The starting design is a 114-residue nanobody that sits against a largely nonpolar patch of helices and an adjoining loop on its target, a DUF4267 domain-containing protein from Bacteroidota. All structures and binding effects described here are computed predictions, not experimental findings.

Target sequence: MKKPIDAKTHGIIDYVFGGIQLIGPSLAGLNKEARVTYQMLSAAFTGVNVLTDTPVGLKKVLSMKAHQTADITFLAGMAALTASGMIKNDKKALAFHLGLLGLSAVNYLLTDYSDNAAQKEIESEF

Starting binder sequence: QVQLQESGGGLVQAGGSLRLSCAASGSISIFAAMGWYRQAPGKQREFVAISVIGFIDYAGSVKGRFTISRDNAKNTVYLQMNSLEPEDTAVYYCNVFQGLKDYWGQGTQVTVSA

This is the structural model for those sequences.
Amino acid sequence: MKKPIDAKTHGIIDYVFGGIQLIGPSLAGLNKEARVTYQMLSAAFTGVNVLTDTPVGLKKVLSMKAHQTADITFLAGMAALTASGMIKNDKKALAFHLGLLGLSAVNYLLTDYSDNAAQKEIESEF
Amino acid sequence: QVQLQESGGGLVQAGGSLRLSCAASGSISIFAAMGWYRQAPGKQREFVAISVIGFIDYAGSVKGRFTISRDNAKNTVYLQMNSLEPEDTAVYYCNVFQGLKDYWGQGTQVTVSA
């Protein structure tokens, strides 16, 4: 069974999601509670990615397994946030949130979180 | 600015236990990674354990023997070290990583005698 997103690509996508969470709510004109909430999520999400042992991580102390646990936790948290007043009662926030949740879920489902010893060997040969 | 003070080091016989503490002063983000590194004489500083927003990971050499925990109310991180071996002898450093900057304590000596 082949999954198309490797550790490097997943890490790059996560930085893009971090950026969307940081800046996107302001650009979309979302309410203040939503903007602050996404900023906090961006800090947590990007922080985990910076610490993960991928080619684009900075400190490389978290395993891909620990990262996978963080990703599913973020997905569960985002799913729960859908019911919050700041999201469900604001049509722009709801649309933004569901779009981001959906893209995040696709990224999670398509990522190969397995031990990447072969990927590390390929990376070290460059 | 973040300042870190480690405590709890000392001399212990192999098989023994120690608990290290690190109190952070200053402004610590809830998103800060707090962790432990160690440096044996003549070796490079190596990763031991990290805690960030409830996610925890360990170096393979200490997994199962060391446990990191964190008290966010006190801005304090702990390292419970069980089943100590002479190879664990090192200066143990507390680390806080926030704002893309590392903050280090001055270290506490752990010596494990055979």
């Amino acid at each position: 069974m082949k999954k198309p997103i490797d550790a490097k690509t997943h890490g790059i996508i996560d930085y893009v999601f971090g950026g969307i969470q940081l800046i996107g709510p302001s650009l979309a004109g979302l309410n203040k509670e939503a903007r602050v909430t996404y900023q906090m999520l961006s800090a947590a999400f990007t922080g985990v990615n910076v610490l993960t042992d991928t080619p684009v991580g900075l400190k490389k102390v978290l395993s891909m397994k620990a990262h996978q646990t963080a990703d599913i936790t973020f997905l569960a948290g985002m799913a729960a946030l859908t019911a919050s007043g700041m999201i469900k009662n604001d049509k722009k926030a709801l649309a933004f949130h569901l779009g981001l949740l959906g893209l995040s879920a696709v990224n999670y489902l398509l990522t190969d979180y397995s031990d990447n010893a072969a990927q590390k060997e390929i990376e070290s040969e460059f | 600015q973040v300042q870190l003070q480690e405590s709890g080091g000392g001399l212990v016989q192999a098989g023994g236990s120690l608990r290290l503490s690190c109190a952070a002063s200053g402004s610590i983000s809830i998103f800060a990674a707090m962790g432990w590194y160690r440096q044996a004489p003549g070796k490079q500083r190596e990763f031991v354990a990290i805690s960030v927003i409830g996610f925890i990971d360990y170096a393979g050499s200490v997994k199962g023997r060391f446990t990191i925990s964190r008290d966010n109310a006190k801005n304090t991180v702990y390292l419970q070290m069980n089943s100590l071996e002479p190879e664990d002898t090192a200066v143990y450093y507390c680390n806080v990583f926030q704002g893309l900057k590392d903050y280090w304590g001055q270290g506490t000596q752990v010596t494990v005698s055979a």

Numbering is sequential along each chain and follows no antibody scheme. The binder's first two complementarity-determining regions, CDR1 and CDR2, lay hydrophobic side chains on the helices. CDR2, CDR3 and the framework also meet the target loop that carries Lys59, Val61 and Ser63.

The first variant is Ile56Thr, at a CDR2 position with no steady hold on the target. In a word, the prediction is better. The threonine only grazes target Ala66, so contacts do little to explain the gain. Thr56 is carried forward.

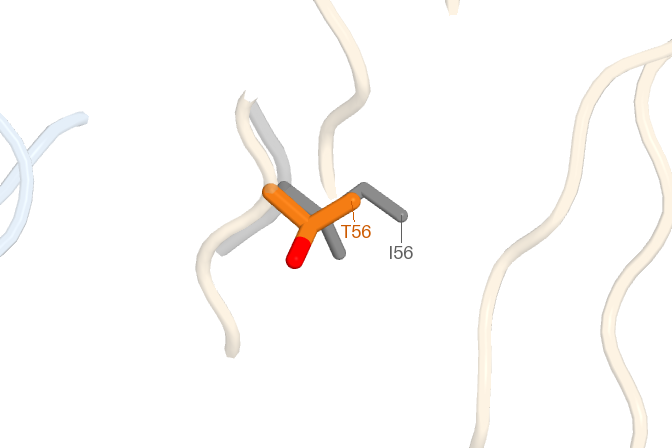
Ile56Thr, with the old side chain gray and the new one orange; target residues, blue in the close-ups, are too distant to appear here. Each close-up shows one of several predicted models, with close polar atoms joined by dashes; the text counts only contacts that most of the models share.

Phe31Trp enlarges a CDR1 ring that rests on target Met40, Ala43 and Ala44. Predicted engagement is greatly reduced relative to the best design so far. No reliable bound arrangement emerges, perhaps because the indole is too bulky for this helix face. Phe31 stays.

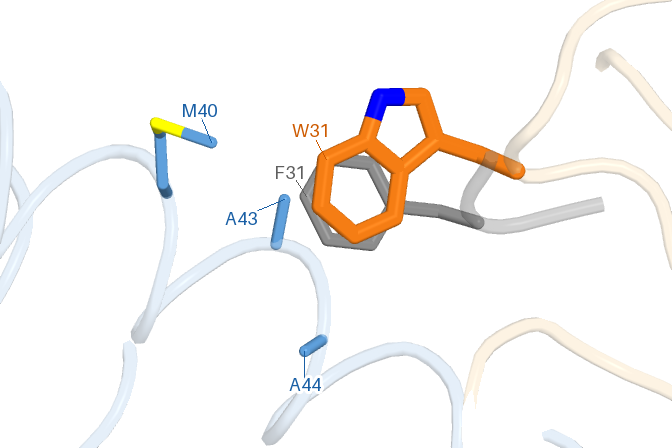
Phe31Trp beside target Met40, Ala43 and Ala44.

Phe31Leu exchanges the same ring for a smaller, aliphatic side chain. The binder bearing it is predicted to underperform the best design so far. Leucine keeps target Ala43 and Ala44 but loses Met40, while binder Asp57 gains target Leu62. Phenylalanine, which is retained, seems to offer enough reach without excess bulk.

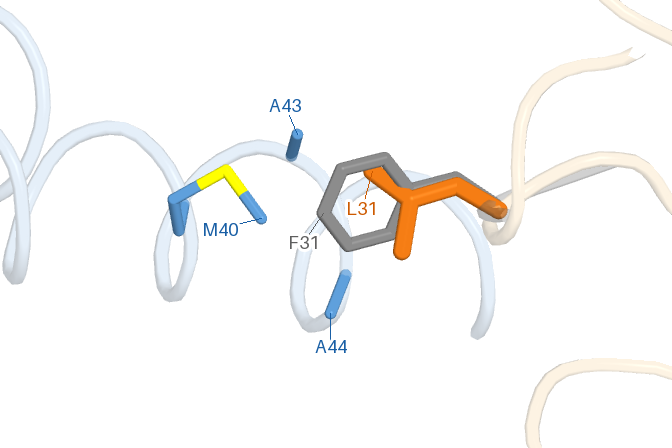
Phe31Leu beside target Met40, Ala43 and Ala44.

Asp102Glu lengthens the CDR3 residue that forms a salt bridge with target Lys59. It would seem to leave predicted affinity far lower. The complex cannot be modelled with confidence, and since the charge is unchanged, the placement of the carboxylate probably matters. Asp102 stays.

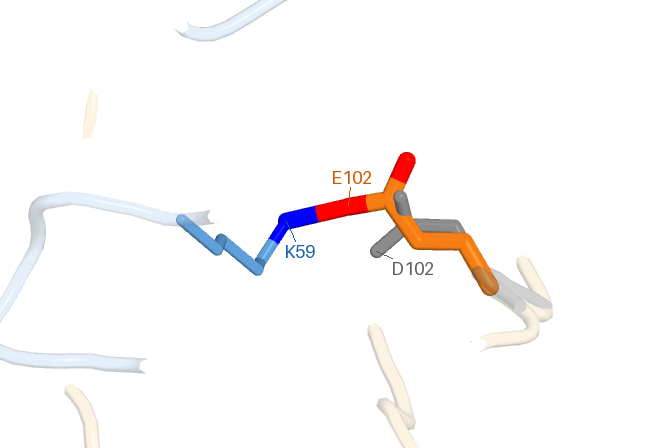
Asp102Glu with target Lys59.

Phe55Leu removes a CDR2 ring lying against target Thr69, Ala70 and Thr73. The variant's predicted affinity increases. Leucine meets target Leu62, Ala66 and Thr69, although binder Ala33 loses touch with target Leu51. The branched side chain may fit better where loop meets helix, and it is carried forward.

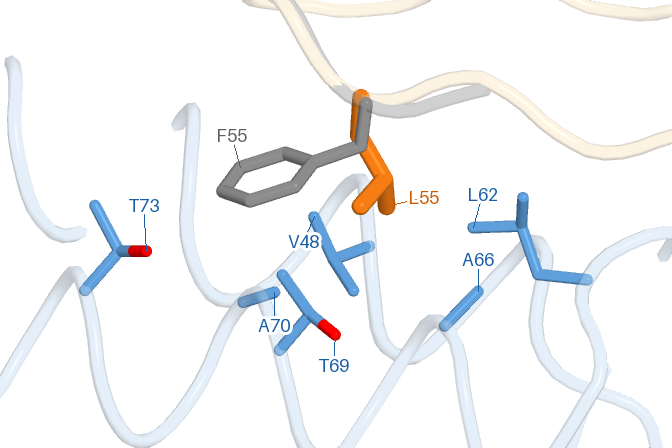
Phe55Leu among target Val48, Leu62, Ala66, Thr69, Ala70 and Thr73.

Ile50Leu moves the branch point of a CDR2 side chain that touches target Leu51 and Val61. The prediction classes it as affinity-reducing. Leucine trades both partners for target Leu62, while binder Ala33 regains target Leu51. Branching next to the backbone may help this position face target Val61, and Ile50 is kept.

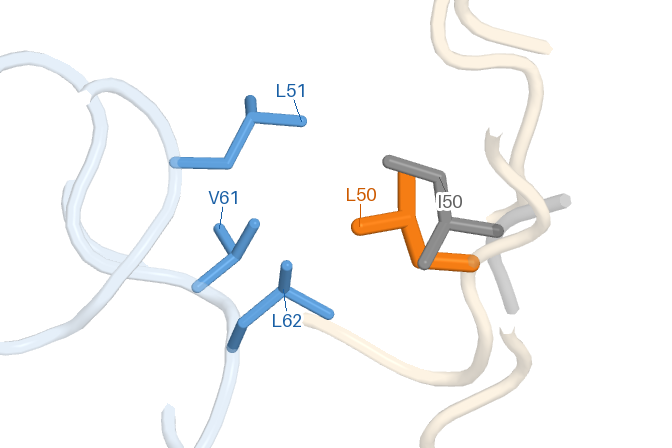
Ile50Leu with target Leu51, Val61 and Leu62.

Phe97Leu shrinks the CDR3 residue that covers target Val50, Leu51 and Lys59. In short, predicted binding is far worse. The binder finds no dependable placement, which suggests that leucine cannot stand in for a broad, flat ring here. The replacement is dropped.

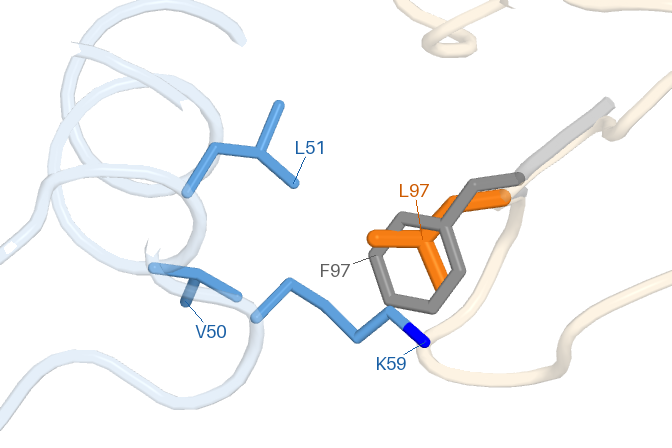
Phe97Leu with target Val50, Leu51 and Lys59.

Asp57Leu replaces a CDR2 residue that hydrogen-bonds to target Ser63, at both backbone and side chain, and leans on target Leu62 and Ala66. Modelled engagement falls far below that of the best design so far. The bound geometry is uncertain, but the likely cause is that a leucine side chain cannot make either hydrogen bond. Asp57 stays.

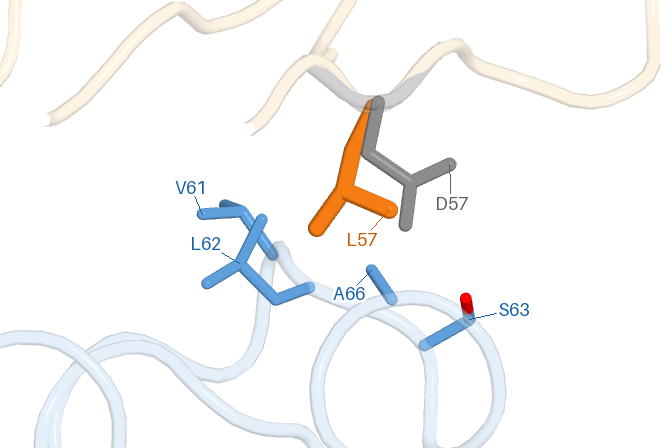
Asp57Leu laid onto the earlier design's pose, with target Val61, Leu62, Ser63 and Ala66.

Leu55Pro and Phe97Lys come together, the first at a residue touching target Leu62, Ala66 and Thr69, the second at the ring over target Val50, Leu51 and Lys59. The binder bearing both is predicted to underperform by a wide margin. No trustworthy complex results. Proline may distort CDR2, and lysine may repel target Lys59, but their effects cannot be separated. Neither is kept.

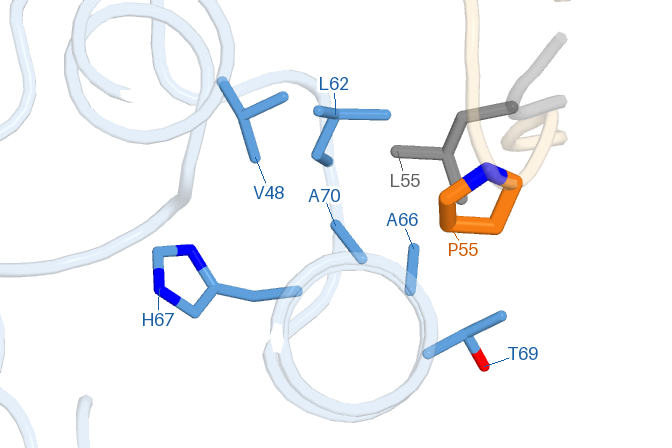
Leu55Pro laid onto the earlier design's pose, with target Val48, Leu62, Ala66, His67, Thr69 and Ala70.

Val52Phe enlarges a CDR2 residue whose only partner is target Leu51. This appears to leave computed affinity higher. The ring spreads over target Ala44, Gly47, Val48 and Leu51, plausibly filling the hollow that glycine leaves on a helix. Binder Ala33 regains target Leu51, while binder Ile53 gives up target Val48. Phe52 is carried forward.

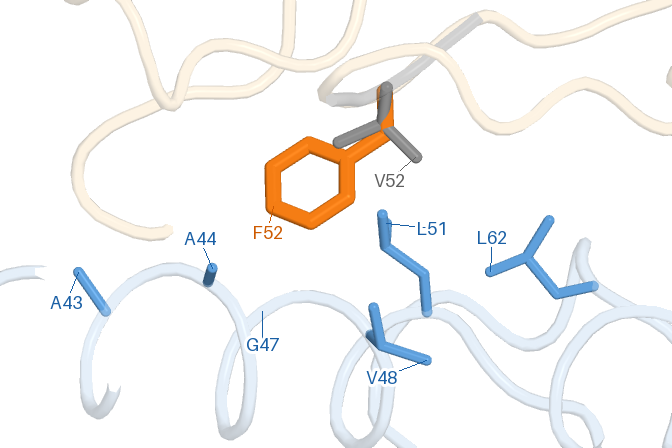
Val52Phe among target Ala43, Ala44, Gly47, Val48, Leu51 and Leu62.

Ile53Val trims a CDR2 residue resting on target Ala44, and in the same variant Phe97Trp widens the ring over target Val50, Leu51 and Lys59. Predicted affinity increases. Both residues keep their partners. The indole may cover its patch more fully, but neither replacement can be credited alone. Both are carried forward.

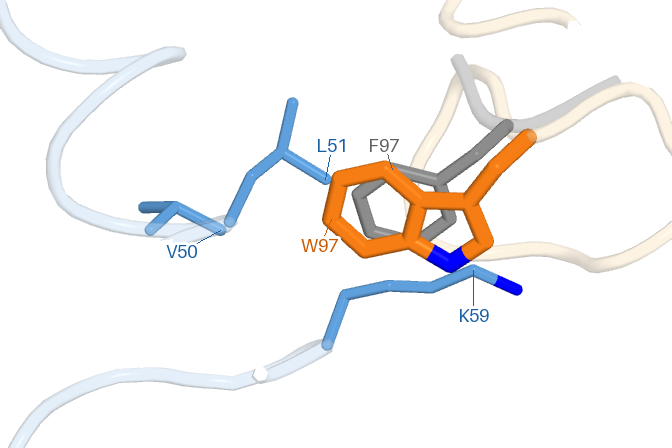
Phe97Trp with target Val50, Leu51 and Lys59.

Phe52Met puts a flexible chain in place of the ring spanning target Ala44, Gly47, Val48 and Leu51. It is predicted to be strongly affinity-reducing. Methionine misses target Ala44, and binder Ala33 parts from target Leu51. A rigid, flat face seems better suited to this shallow surface, and Phe52 stays.

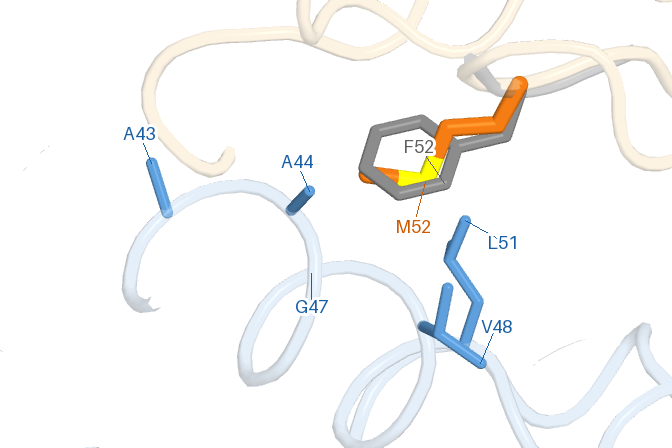
Phe52Met among target Ala43, Ala44, Gly47, Val48 and Leu51.

Ile50Thr brings a smaller, more polar residue to the position touching target Leu51 and Val61. In a word, the predicted effect is neutral. Threonine holds only Val61 of that pair. Unlike leucine it shares isoleucine's beta branch, so shape may count for more here than hydrophobicity. The design keeps Ile50.

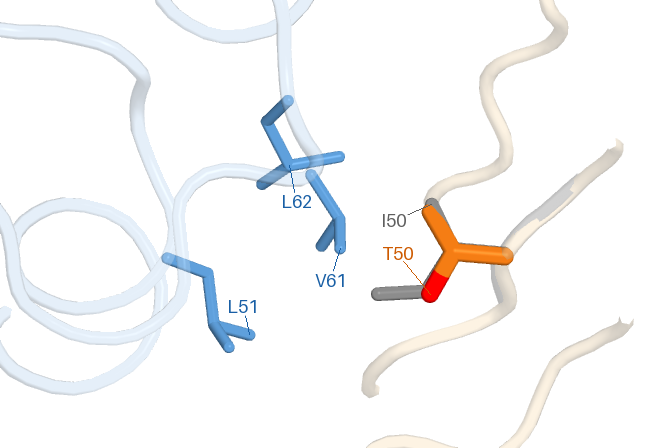
Ile50Thr with target Leu51, Val61 and Leu62.

Asp57Gly removes the side chain that hydrogen-bonds to target Ser63 and touches target Ala66. Predicted engagement is sharply reduced. Glycine merely brushes target Val61 and Leu62. Binder Ala33 and Ile50 also lose target Leu51, and binder Leu55 loses target Leu62, suggesting that the aspartate steadies the surrounding interface. Asp57 is retained.

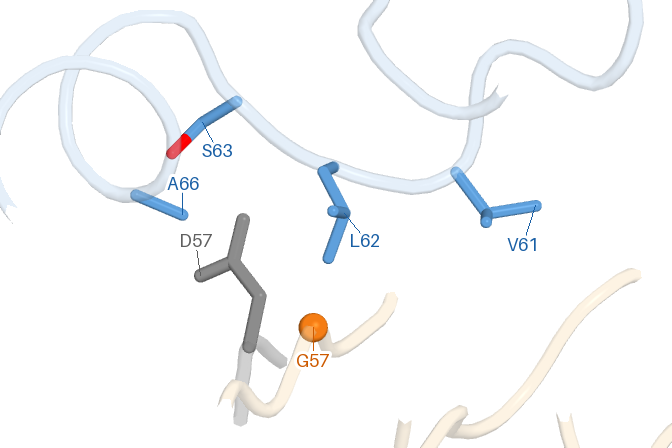
Asp57Gly with target Val61, Leu62, Ser63 and Ala66.

Ile30Phe alters a CDR1 residue that only skims target Met40. The binder bearing it is predicted to perform much like the best design so far. The ring makes no lasting contact, as might be expected at the rim of an interface. Ile30 stays.

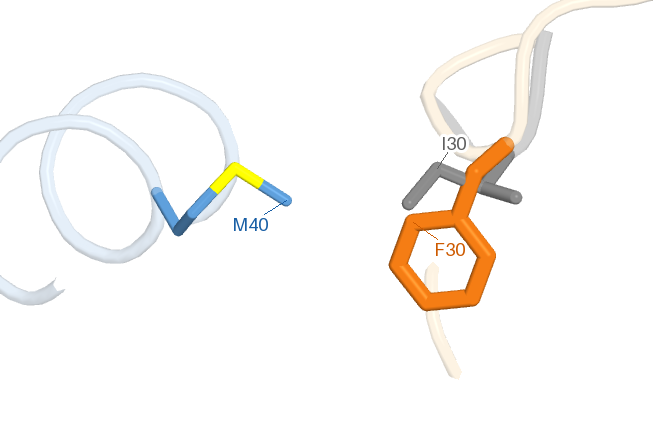
Ile30Phe near target Met40.

Asp102Phe substitutes an aromatic ring for the carboxylate paired with target Lys59. It would seem to leave modelled affinity much lower. No convincing bound structure is found, probably because the lysine is deprived of its countercharge. The replacement is dropped.

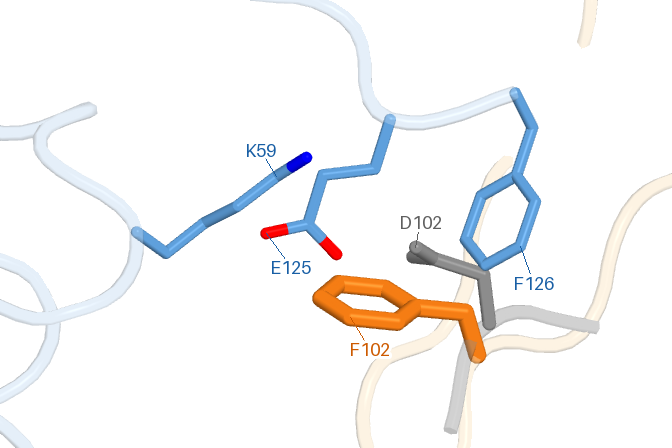
Asp102Phe with target Lys59, Glu125 and Phe126.

Asp102Glu again lengthens the partner of target Lys59, now in a binder that has acquired Phe52, Val53, Leu55 and Trp97. Predicted affinity decreases, though less steeply than before. Glutamate does form the salt bridge, so the contacts alone do not explain the loss; its extra methylene may cost flexibility on binding or strain the geometry. Asp102 stays.

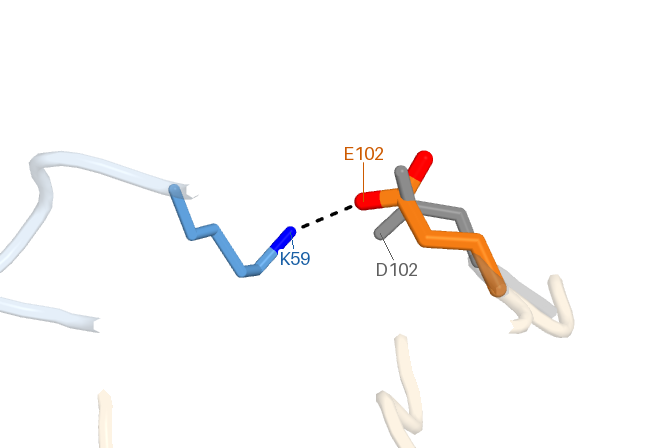
Asp102Glu beside target Lys59.

Phe52Leu and Leu55Phe swap two CDR2 side chains. Phe52 lies on target Ala44, Gly47, Val48 and Leu51, and Leu55 by now touches target Val48, Leu62, Ala66, Thr69 and Ala70. The prediction classes the pair as strongly affinity-reducing. Leu52 misses target Ala44, Phe55 shifts to target Thr69, Ala70 and Thr73, and binder Ala33 and Ile50 lose target Leu51. Earlier variants suggest that both replacements could contribute, and neither is kept.

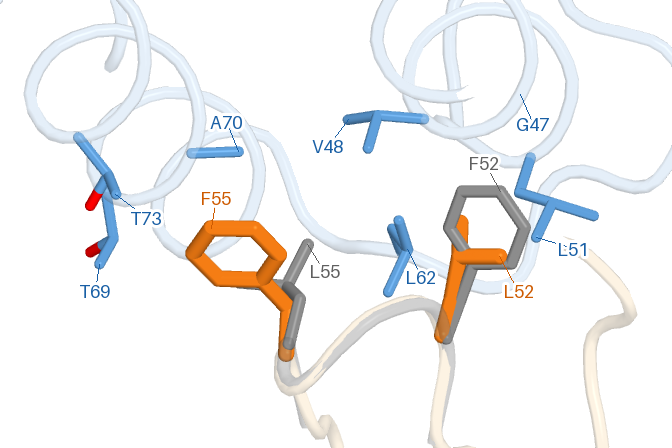
Phe52Leu and Leu55Phe among target Gly47, Val48, Leu51, Leu62, Thr69, Ala70 and Thr73.

The best design overall combines Val52Phe, Ile53Val, Phe55Leu, Ile56Thr and Phe97Trp. It is predicted to bind far better than the starting design, and its interface is modelled with confidence.

Final binder sequence: QVQLQESGGGLVQAGGSLRLSCAASGSISIFAAMGWYRQAPGKQREFVAISFVGLTDYAGSVKGRFTISRDNAKNTVYLQMNSLEPEDTAVYYCNVWQGLKDYWGQGTQVTVSA

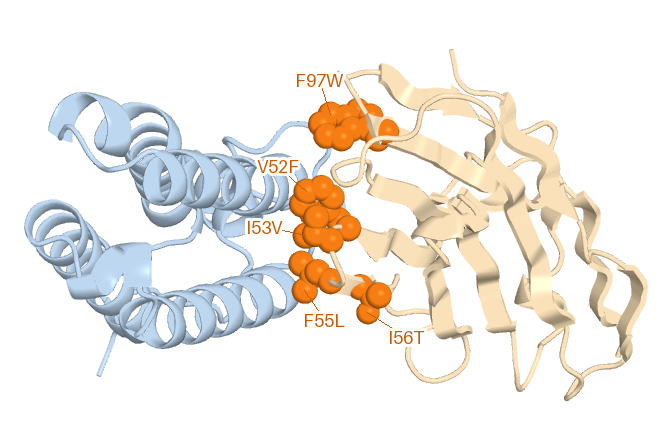
The final complex, with the target pale blue, the binder pale orange and the side chains that differ from the start as orange spheres.

Against this target, the predictions favor closely sized hydrophobic side chains on the helices. These are phenylalanine at binder position 31 over target Met40, Ala43 and Ala44, phenylalanine at 52 across target Gly47, leucine at 55 between target Leu62 and Thr69, and an aromatic ring at 97 over target Val50, Leu51 and Lys59. Tryptophan at 97 is supported only together with valine at 53. Binder position 50 appears to prefer a beta-branched residue, which joins framework Phe47 on target Val61, and threonine is favored at 56 despite little contact.

On the target loop, the predictions favor two short acidic anchors: binder Asp57 for target Ser63, and binder Asp102 for target Lys59, which also hydrogen-bonds to binder Asn95 in the final design. They disfavor removing either carboxylate, lengthening the one at 102, placing tryptophan at 31 or leucine at 50, and giving up the ring at 31, 52 or 97.